Biochemist: The target is a DUF6970 domain-containing protein from Cytophagales, possibly just one domain of it: MRLVGLLILGIVFLSSSCKEENADIKEVPDCINALIEEIKAEPVWNPPAKVYQYQFEGETVYFVPQRCCDIPGTLYNESCQAICAPDGGLTGGGDGKCPNFFDDSTNEKLIWEDNRSE

The starting binder is a nanobody, numbered sequentially along its chain: QVQLVESGGGSVQPGGSLRLSCVVSGYSGTIFYTGWFRQVPGKGLEWVSGIDADDGDTYYADSVKGRFTISQDNAKNTVYLQMNSLKPEDTAMYYCAAEFPIGSIGGLREYWGKGTQVTVSS

Here is the predicted structure of the unmutated complex.
């Protein structure tokens, strides 16, 4: 990472790589940003939350992984409507509504992750 | 408190038919999706079929496509699973589950029924 601030501090160059910044990142919908802010207002999840962007069936979608306890992963469209639960929940395999998601989705990009300590 | 009650299970011979019902009650929000799942004792839960509450789109596991039909009657808050051409391997406890949005954008919460037994044997 990073680090544009290295020049300001005058320190030795650090190995800085924005691992996921090489690809085009489309503007994140306001409602996805609002979801992220709602997550930040809660105690850190178990596991800590992430938001991914994918291409799936010709559309940009957003995936929030499953969390304890019995809360499945959720896939959202660009209007922040839930599409399906591709994994997690009581079965561990989601709701069956999008069985092809993990096989057919492309262009995975990590949009945000919660770095707070558990 | 959301409650789901399955009914319509029973014993049939191979090739027979059964119709399961799942009545959903005790909710004040919007159901997103209702699904049928099944479990053979000692094995994990398997998704069978599901239906979108708002537009009625239907989904099927490959193992039941062409034999099972899911439908809904929103006036009765009931989802049905018509099971035709039943095979011994369809023997399982069948559960319905309903998914509800958490808040405006928070995700999906699952509620489950207690199950109804389906037995297919000679």
């Amino acid at each position: 990472m990073r680090l544009v601030g290295l020049l300001i501090l005058g320190i030795v160059f650090l190995s800085s790589s924005c691992k996921e910044e090489n690809a085009d990142i489309k503007e994140v919908p306001d409602c996805i940003n609002a979801l992220i802010e709602e997550i930040k207002a809660e105690p850190v999840w178990n596991p800590p939350a992430k938001v991914y962007q994918y291409q799936f069936e010709g559309e940009t979608v957003y995936f929030v992984p499953q969390r304890c306890c019995d809360i499945p992963g959720t896939l959202y469209n660009e209007s922040c409507q839930a599409i399906c639960a591709p994994d997690g929940g009581l079965t561990g395999g989601g709701d069956g509504k999008c069985p092809n998601f993990f096989d057919d989705s492309t262009n995975e990009k990590l949009i945000w992750e919660d770095n707070r300590s558990e | 408190q959301v409650q789901l009650v399955e009914s319509g299970g029973g014993s049939v011979q191979p090739g027979g038919s059964l119709r399961l019902s799942c009545v959903v009650s005790g909710y004040s929000g919007t159901i997103f999706y209702t699904g049928w799942f099944r479990q053979v004792p000692g094995k994990g839960l398997e998704w069978v079929s599901g239906i979108d509450a708002d537009d009625g789109d239907t989904y099927y596991a490959d193992s039941v496509k062409g034999r099972f039909t899911i439908s809904q009657d929103n006036a009765k808050n009931t989802v049905y699973l018509q099971m035709n051409s039943l095979k011994p391997e369809d023997t399982a406890m069948y559960y319905c589950a309903a998914e509800f949005p958490i808040g405006s954008i928070g995700g999906l919460r699952e509620y489950w029924g207690k199950g109804t037994q389906v037995t297919v044997s000679s």

Where do they meet?

Structural biologist: Every structure and outcome here is a prediction, with no binding measurements behind it. The binder's CDR3 lies against a target helix bearing Leu35 and Glu38 and a strand bearing Thr74 and Tyr76. CDR1, CDR2 and framework residues meet target loops around Ala82 and from Leu90 to Lys97. The baseline is the best design so far, initially this one.

Biochemist: Take Y59Q+E99M+G106W. Binder Tyr59 rests on target Lys97, Glu99 sits against the like-charged target Asp95, and Gly106 grazes target Leu35 and Tyr76. Is this mutant a weaker binder?

Structural biologist: Yes, it is predicted to be weaker. No reliable pose emerges, so the loss cannot be traced to any one replacement.

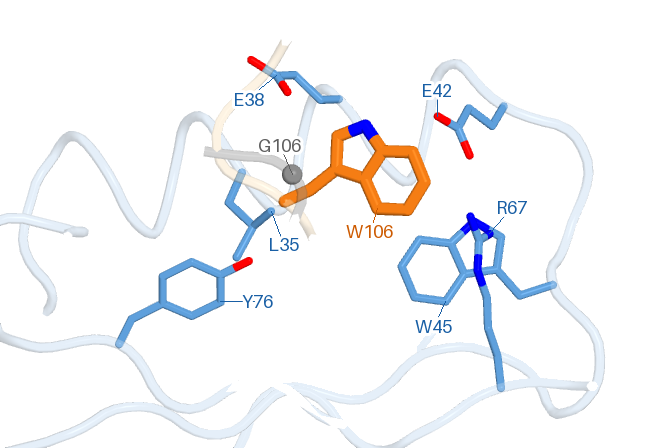
G106W near target Leu35 and Tyr76, with the old side chain gray, the new one orange and target residues blue. Each close-up shows one of several predicted models, with close polar atoms joined by dashes; the text goes by what most predictions agree on, which may be fewer bonds.

Biochemist: Is G29F+G107R deleterious? In CDR1, Gly29 has no steady contact, while the backbone of CDR3's Gly107 hydrogen-bonds to target Tyr76.

Structural biologist: No, it is predicted to be advantageous and becomes the baseline. Arg107 lies against target Leu35 and Trp45 and forms a salt bridge with Glu42. Binder Leu108 gains a backbone hydrogen bond to target Thr74, while Ile105 loses its bond to Tyr76. Arginine's long stem and charged tip plausibly suit this greasy, acidic patch, but Phe29, though it makes no steady contact, may also contribute.

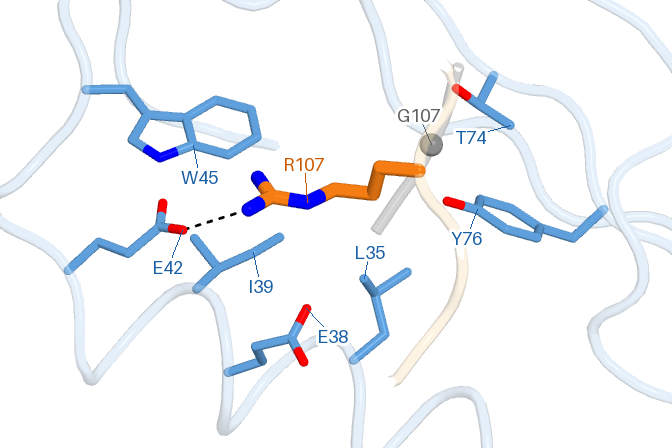
G107R with target Leu35, Glu42, Trp45 and Tyr76.

Biochemist: Asp52 in CDR2 touches target Lys97 and forms a salt bridge with it. Does D52E reduce affinity?

Structural biologist: Yes, predicted affinity falls. Glutamate keeps the same contacts, so they don't explain it. Perhaps the longer, more flexible side chain costs more to hold in place.

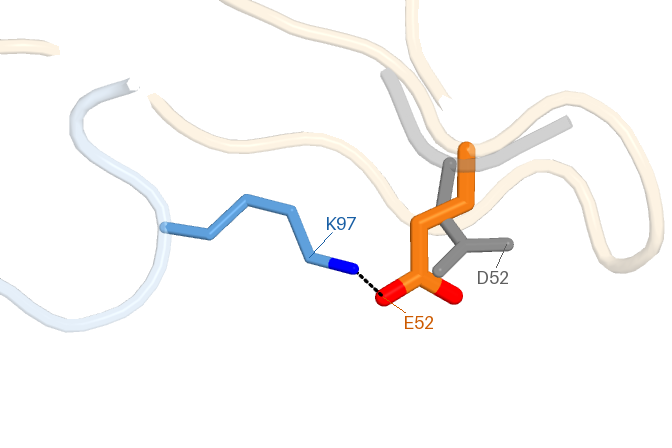
D52E beside target Lys97.

Biochemist: Binder Tyr33 hydrogen-bonds to the backbone of target Asp95 and touches Lys97. Ser104 bonds to target Glu38, and Glu110 to the backbone of target Leu90, beside Pro72 and Gly89. Should I expect Y33S+S104D+E110W to leave binding intact, or change it?

Structural biologist: Expect a large change for the worse, with no dependable pose. Side-chain hydrogen bonds are at risk, and Asp104 would bring negative charge toward target Glu38, but these effects aren't separable.

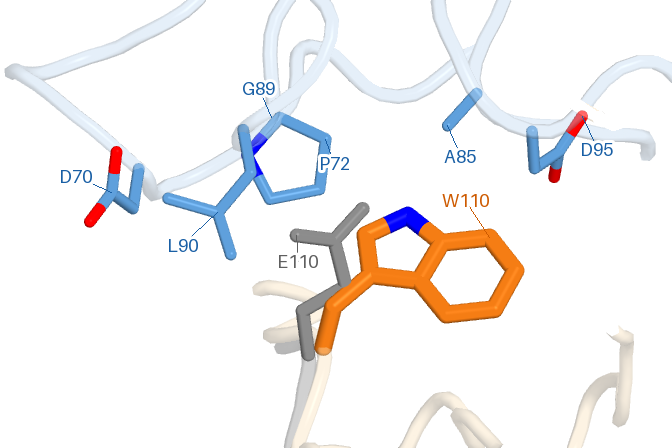
E110W, laid onto the earlier design's pose, near target Pro72, Gly89 and Leu90.

Biochemist: Binder Glu99 still sits against target Asp95. Does E99M alone make a weaker binder?

Structural biologist: Yes, weaker in the prediction. Methionine removes the like-charge pairing and contacts target Pro72, Ala85 and Asp95, but binder Leu108 loses its bond to target Thr74 and its contact with Cys84. In this version of CDR3, those losses may outweigh the relief.

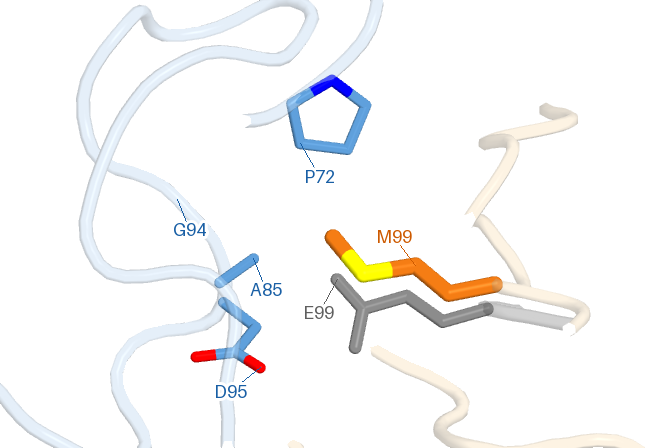
E99M among target Pro72, Ala85 and Asp95.

Biochemist: Binder Phe32 covers target Ala82, Ile83, Cys84 and Lys97, while Asp52 and Arg107 hold their salt bridges to target Lys97 and Glu42. Is F32N+D52N+R107K deleterious?

Structural biologist: Yes, severely so by prediction, and the binder finds no convincing placement. Lysine keeps the charge at 107, but the asparagines remove an aromatic ring and an acid, and either loss could matter.

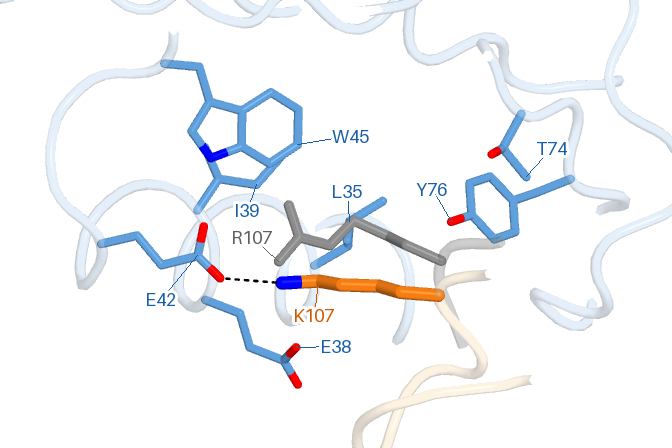
R107K with target Leu35, Glu42 and Trp45.

Biochemist: Does F32R+I105M reduce affinity? Phe32 has those same contacts, and binder Ile105 leans on Leu35 of the target helix.

Structural biologist: Yes, computed affinity drops sharply, and the pose is uncertain. Arginine would put a charge on a largely nonpolar patch near target Lys97, though the more flexible Met105 may share responsibility.

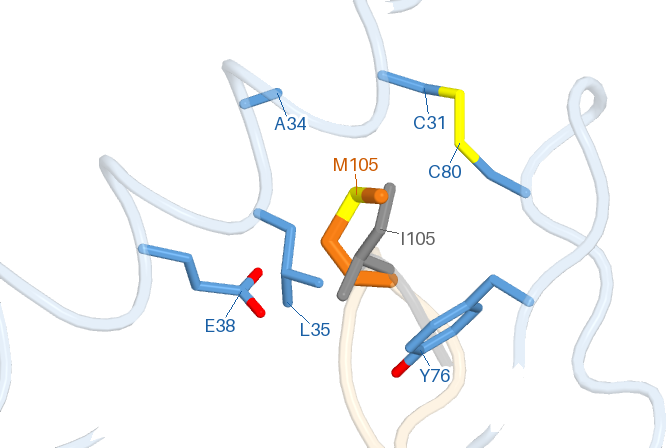
I105M near target Ala34, Leu35 and Glu38.

Biochemist: Binder Ser28 has no lasting contact, and Glu99 adjoins target Asp95. Will S28T+E99Q leave binding intact, or change it?

Structural biologist: It is predicted to change it for the worse, leaving no trustworthy pose to explain why. Again, removing the charge at 99 doesn't guarantee a gain.

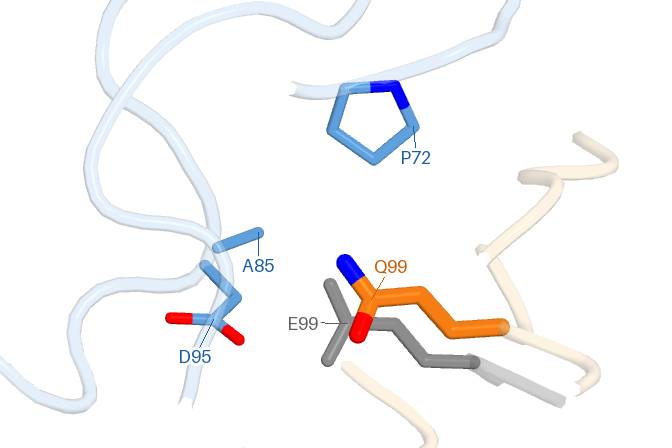
E99Q with target Pro72, Ala85 and Asp95.

Biochemist: Does Y59R+E110D make a weaker binder? Tyr59 lies on target Lys97, and Glu110 reaches past target Pro72 and Gly89 to the backbone of Leu90.

Structural biologist: Yes, a much weaker one in the model, with no well-defined pose. Arg59 might repel target Lys97, and Asp110 might be too short for the hydrogen bond.

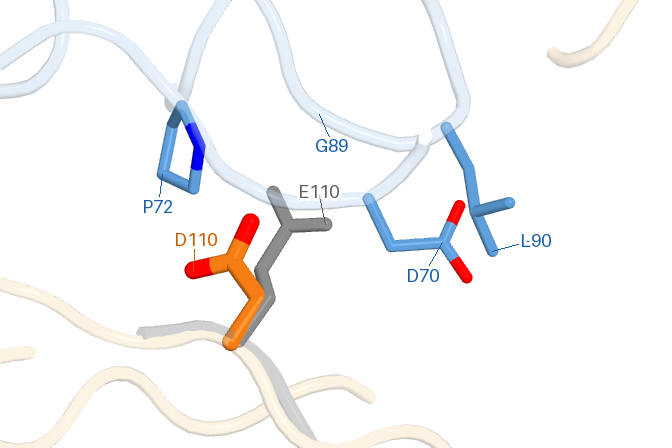
E110D near target Pro72, Gly89 and Leu90.

Biochemist: Is G56S+E99M+P101L deleterious? Binder Gly56 and Pro101 make no steady contacts, and Glu99 abuts target Asp95.

Structural biologist: No, it is computed to be advantageous, and all three replacements enter the baseline. Met99 rests on target Ala85 and Asp95, Leu101 brushes Ala82, and Ser56 stays clear. Binder Ile105 gains contact with target Glu38, and Gly106 a backbone bond to Tyr76. Arg107 leaves target Trp45, Phe32 leaves Lys97, and Leu108 loses its Thr74 bond. Since E99M alone fares worse, its companions matter. Perhaps removing the proline lets CDR3 settle differently.

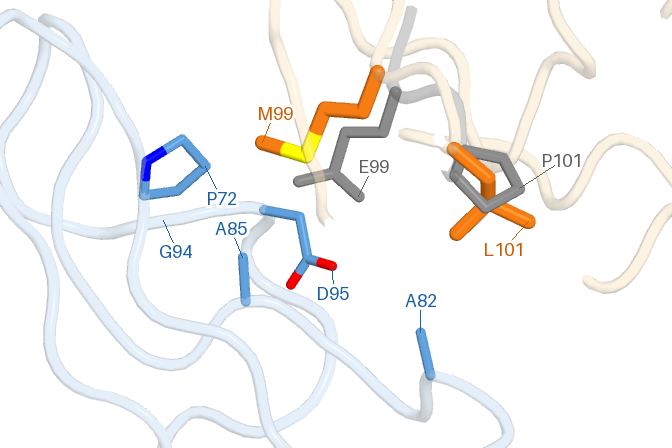
E99M+P101L with target Ala82, Ala85 and Asp95.

Biochemist: Ile31 in CDR1 has no steady contact with the target. Does I31L reduce affinity?

Structural biologist: No, predicted affinity increases, and this becomes the baseline. Leu31 makes no steady contact either, so any explanation is indirect, such as better positioning of its neighbors Phe32 and Tyr33.

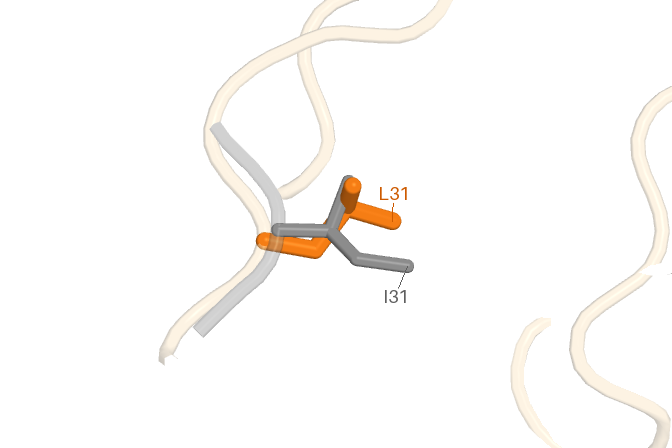
I31L, with no target residue close enough to be drawn.

Biochemist: The backbone of binder Gly106 now bonds to target Tyr76. Should I expect G106V to leave binding intact, or change it?

Structural biologist: Expect it to change greatly for the worse. Valine keeps the bond and adds contact with target Tyr76 and Ala82, while binder Phe32 loses target Cys84. The loop may need glycine's small size or backbone freedom, which would also fit the earlier Trp106 mutant.

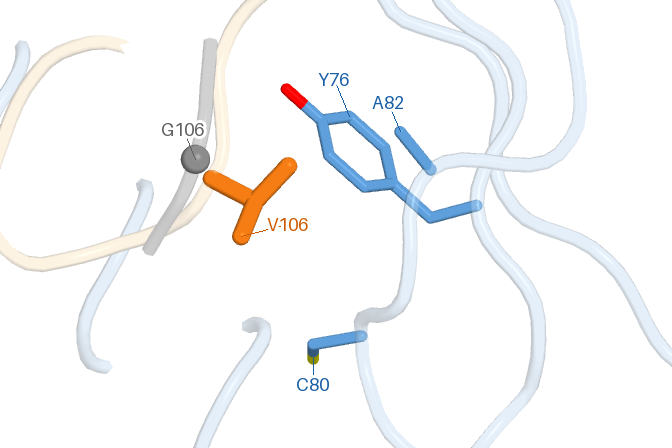
G106V with target Tyr76, Cys80 and Ala82.

Biochemist: Binder Arg107 touches target Leu35 and pairs with Glu42, though it is also near the target's Arg67. Binder Leu108 sits on target Thr74 and Ala85. Does R107Y+L108W make a weaker binder?

Structural biologist: Yes, it is predicted to be far weaker, and it cannot be placed reliably. Tyrosine gives up the salt bridge, and tryptophan may be too bulky against the strand.

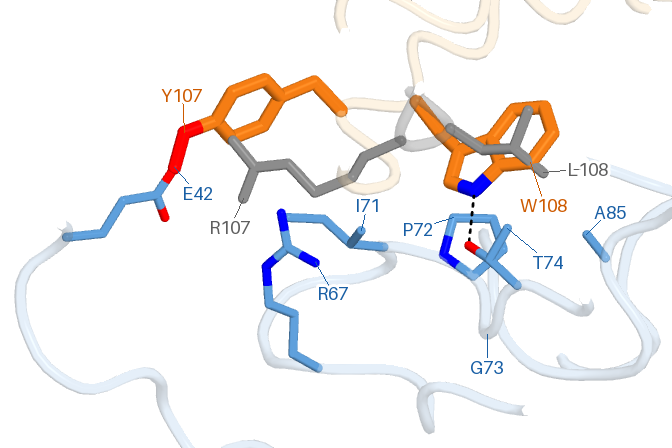
R107Y+L108W near target Glu42, Arg67, Thr74 and Ala85.

Biochemist: Is G106E+L108F deleterious? Gly106 has its backbone bond to target Tyr76, and Leu108 its seat on Thr74 and Ala85.

Structural biologist: Yes, the prediction is deleterious. Glu106 keeps that bond and adds one to the backbone of target Ala82, and Phe108 spreads onto target Pro72, Ala82 and Cys84. Binder Arg107 gains a salt bridge to target Glu38 but leaves Leu35, and Phe32 loses Cys84. The added bulk may displace existing packing, so new contacts needn't mean a better fit.

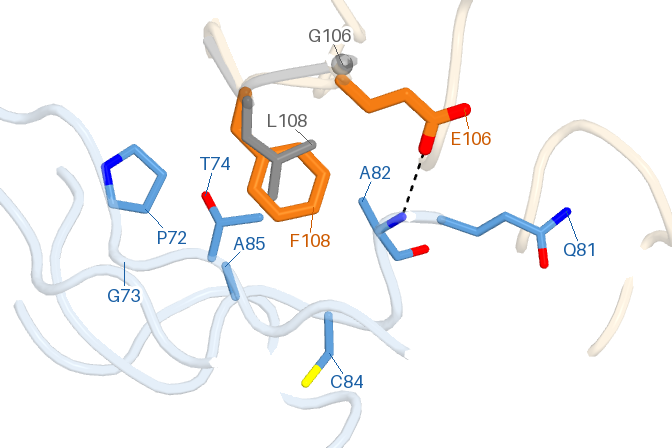
G106E+L108F with target Pro72, Thr74, Ala82 and Cys84.

Biochemist: Binder Tyr33 bonds to the backbone of target Asp95 and lies against it and Lys97. Arg109 touches target Ile71, near the like-charged Arg67. Does Y33N+R109T reduce affinity?

Structural biologist: No, predicted affinity holds about steady, and the baseline stays. Asn33 hydrogen-bonds to target Asp95, Thr109 skims Pro72, and binder Leu108 regains its Thr74 bond. Met99 trades target Ala85 for Pro72. Lost packing and relieved repulsion may cancel, or both replacements may simply be tolerated.

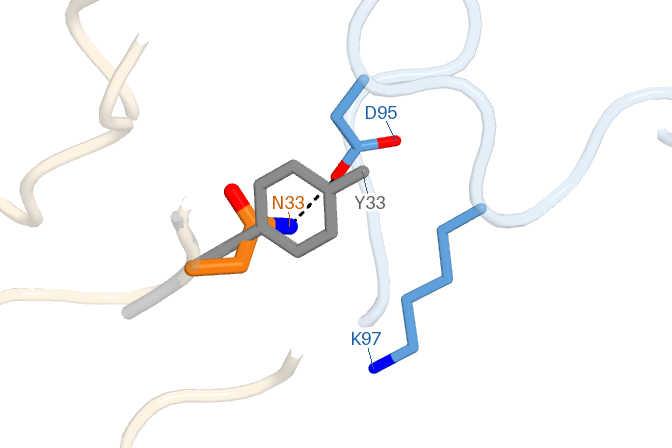
Y33N beside target Asp95 and Lys97.

Biochemist: Binder Phe32 now rests on target Ala82 and Cys84. Will F32L leave binding intact, or change it?

Structural biologist: It changes predicted binding much for the worse, and no clear pose remains. Leucine is also hydrophobic, so the ring's size or flat shape probably matters, consistent with the Asn32 and Arg32 mutants.

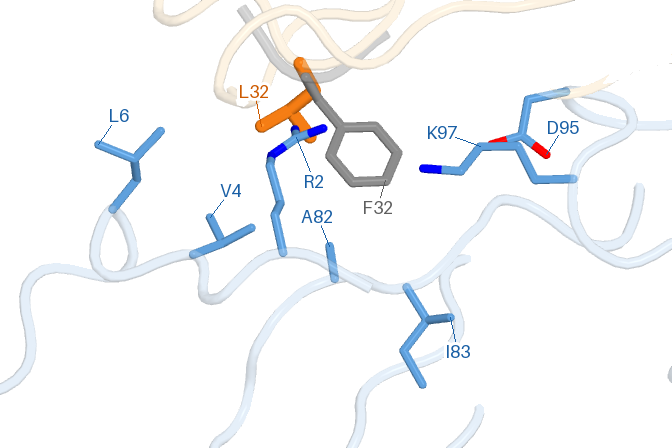
F32L with target residues including Ala82, Ile83, Asp95 and Lys97.

Biochemist: Asp52 still forms its salt bridge with target Lys97. On this baseline, does D52E make a weaker binder?

Structural biologist: Yes, it is again predicted weaker. Glu52 keeps the bridge and adds packing against the lysine, so contacts offer no explanation. Side-chain length seems to matter as well as charge.

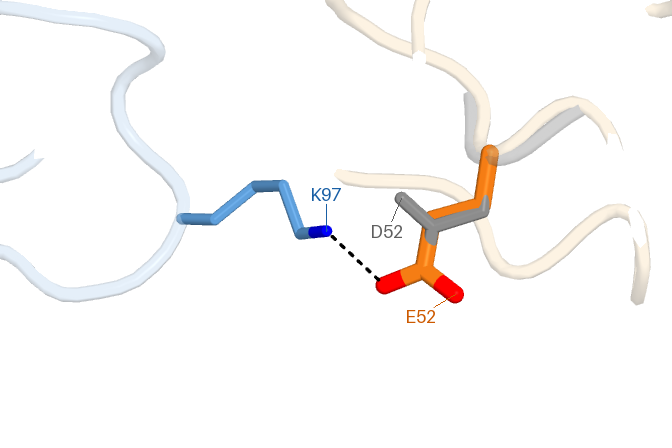
D52E next to target Lys97.

Biochemist: Binder Glu110 hydrogen-bonds to the backbone of target Leu90. Is E110I deleterious?

Structural biologist: Yes, deleterious as modelled. Ile110 contacts target Asp70 and Pro72 and bonds backbone to backbone with Asp70, but the Leu90 bond goes, and binder Phe32 loses target Cys84. A polar tip with glutamate's reach seems preferable, which also fits the Trp110 and Asp110 mutants.

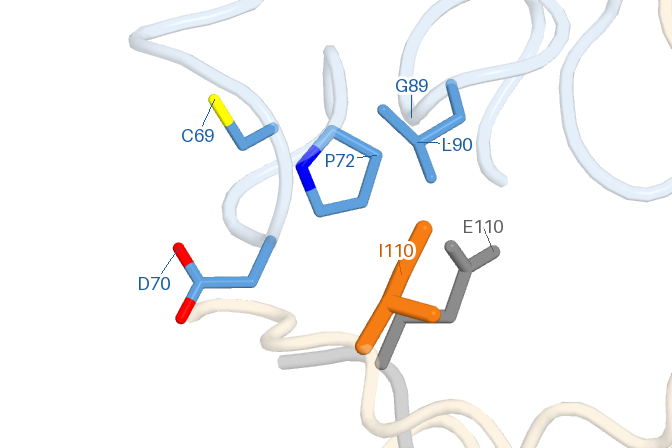
E110I with target Asp70, Pro72 and Leu90.

Biochemist: Does D52W+E110L reduce affinity? Asp52 pairs with target Lys97, and Glu110 with the backbone of Leu90.

Structural biologist: Yes, predicted affinity falls steeply, with no credible pose. Neither hydrophobic replacement can supply the original polar interaction, though their separate costs are unknown.

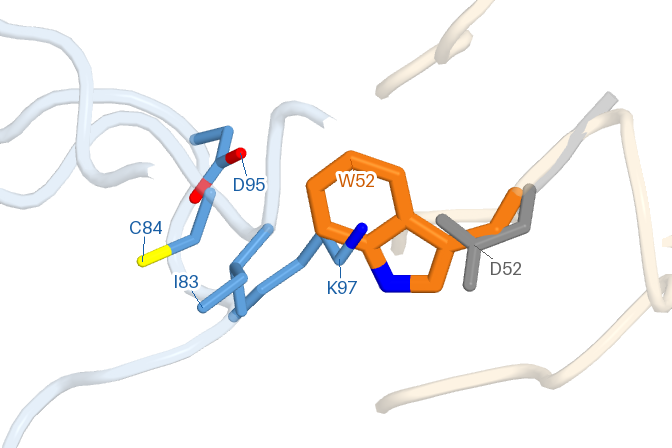
D52W, laid onto the earlier design's pose, near target Asp95 and Lys97.

Biochemist: Which design is best overall?

Structural biologist: The one carrying G29F+I31L+G56S+E99M+P101L+G107R. It is predicted to bind far better than the start, with moderate confidence in its interface. Its sequence is: QVQLVESGGGSVQPGGSLRLSCVVSGYSFTLFYTGWFRQVPGKGLEWVSGIDADDSDTYYADSVKGRFTISQDNAKNTVYLQMNSLKPEDTAMYYCAAMFLIGSIGRLREYWGKGTQVTVSS

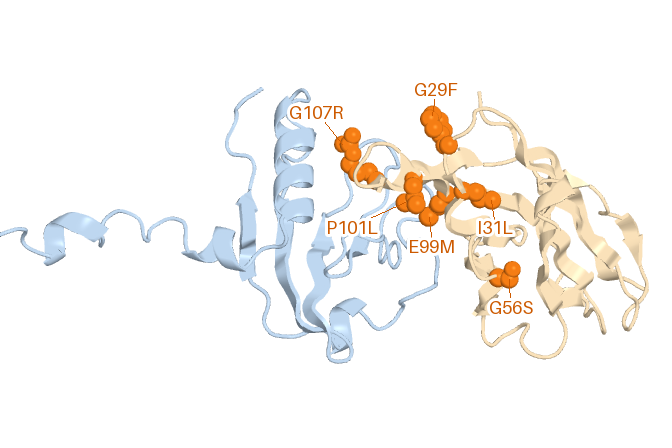
The whole final complex, target pale blue and binder pale orange, with side chains that differ from the start as orange spheres.

Biochemist: What does this target want from a binder?

Structural biologist: The predictions favor phenylalanine at binder position 32 over target Ala82 and Cys84, a short acid at 52 for target Lys97, glycine at 106 beside target Tyr76, and glutamate at 110 for the backbone of target Leu90. Single replacements support each of these, as they do leucine at 31, away from the interface.

With evidence only from combined replacements, they favor arginine at 107 facing target Glu42, Ser104 and Ile105 along the helix, Leu108 on the strand, and Tyr59 against target Lys97. Met99 appears in an improvement only alongside Ser56 and Leu101. Position 33 bonds to target Asp95 as tyrosine, or as asparagine when paired with Thr109. Framework Phe37, Leu45, Trp47 and Trp112 cover the target loop from Leu90 to Gly96, but are untested.

The predictions argue against losing the ring at 32, lengthening the acid at 52, adding bulk at 106 and perhaps 108, or making 110 hydrophobic, even when the replacement adds contacts.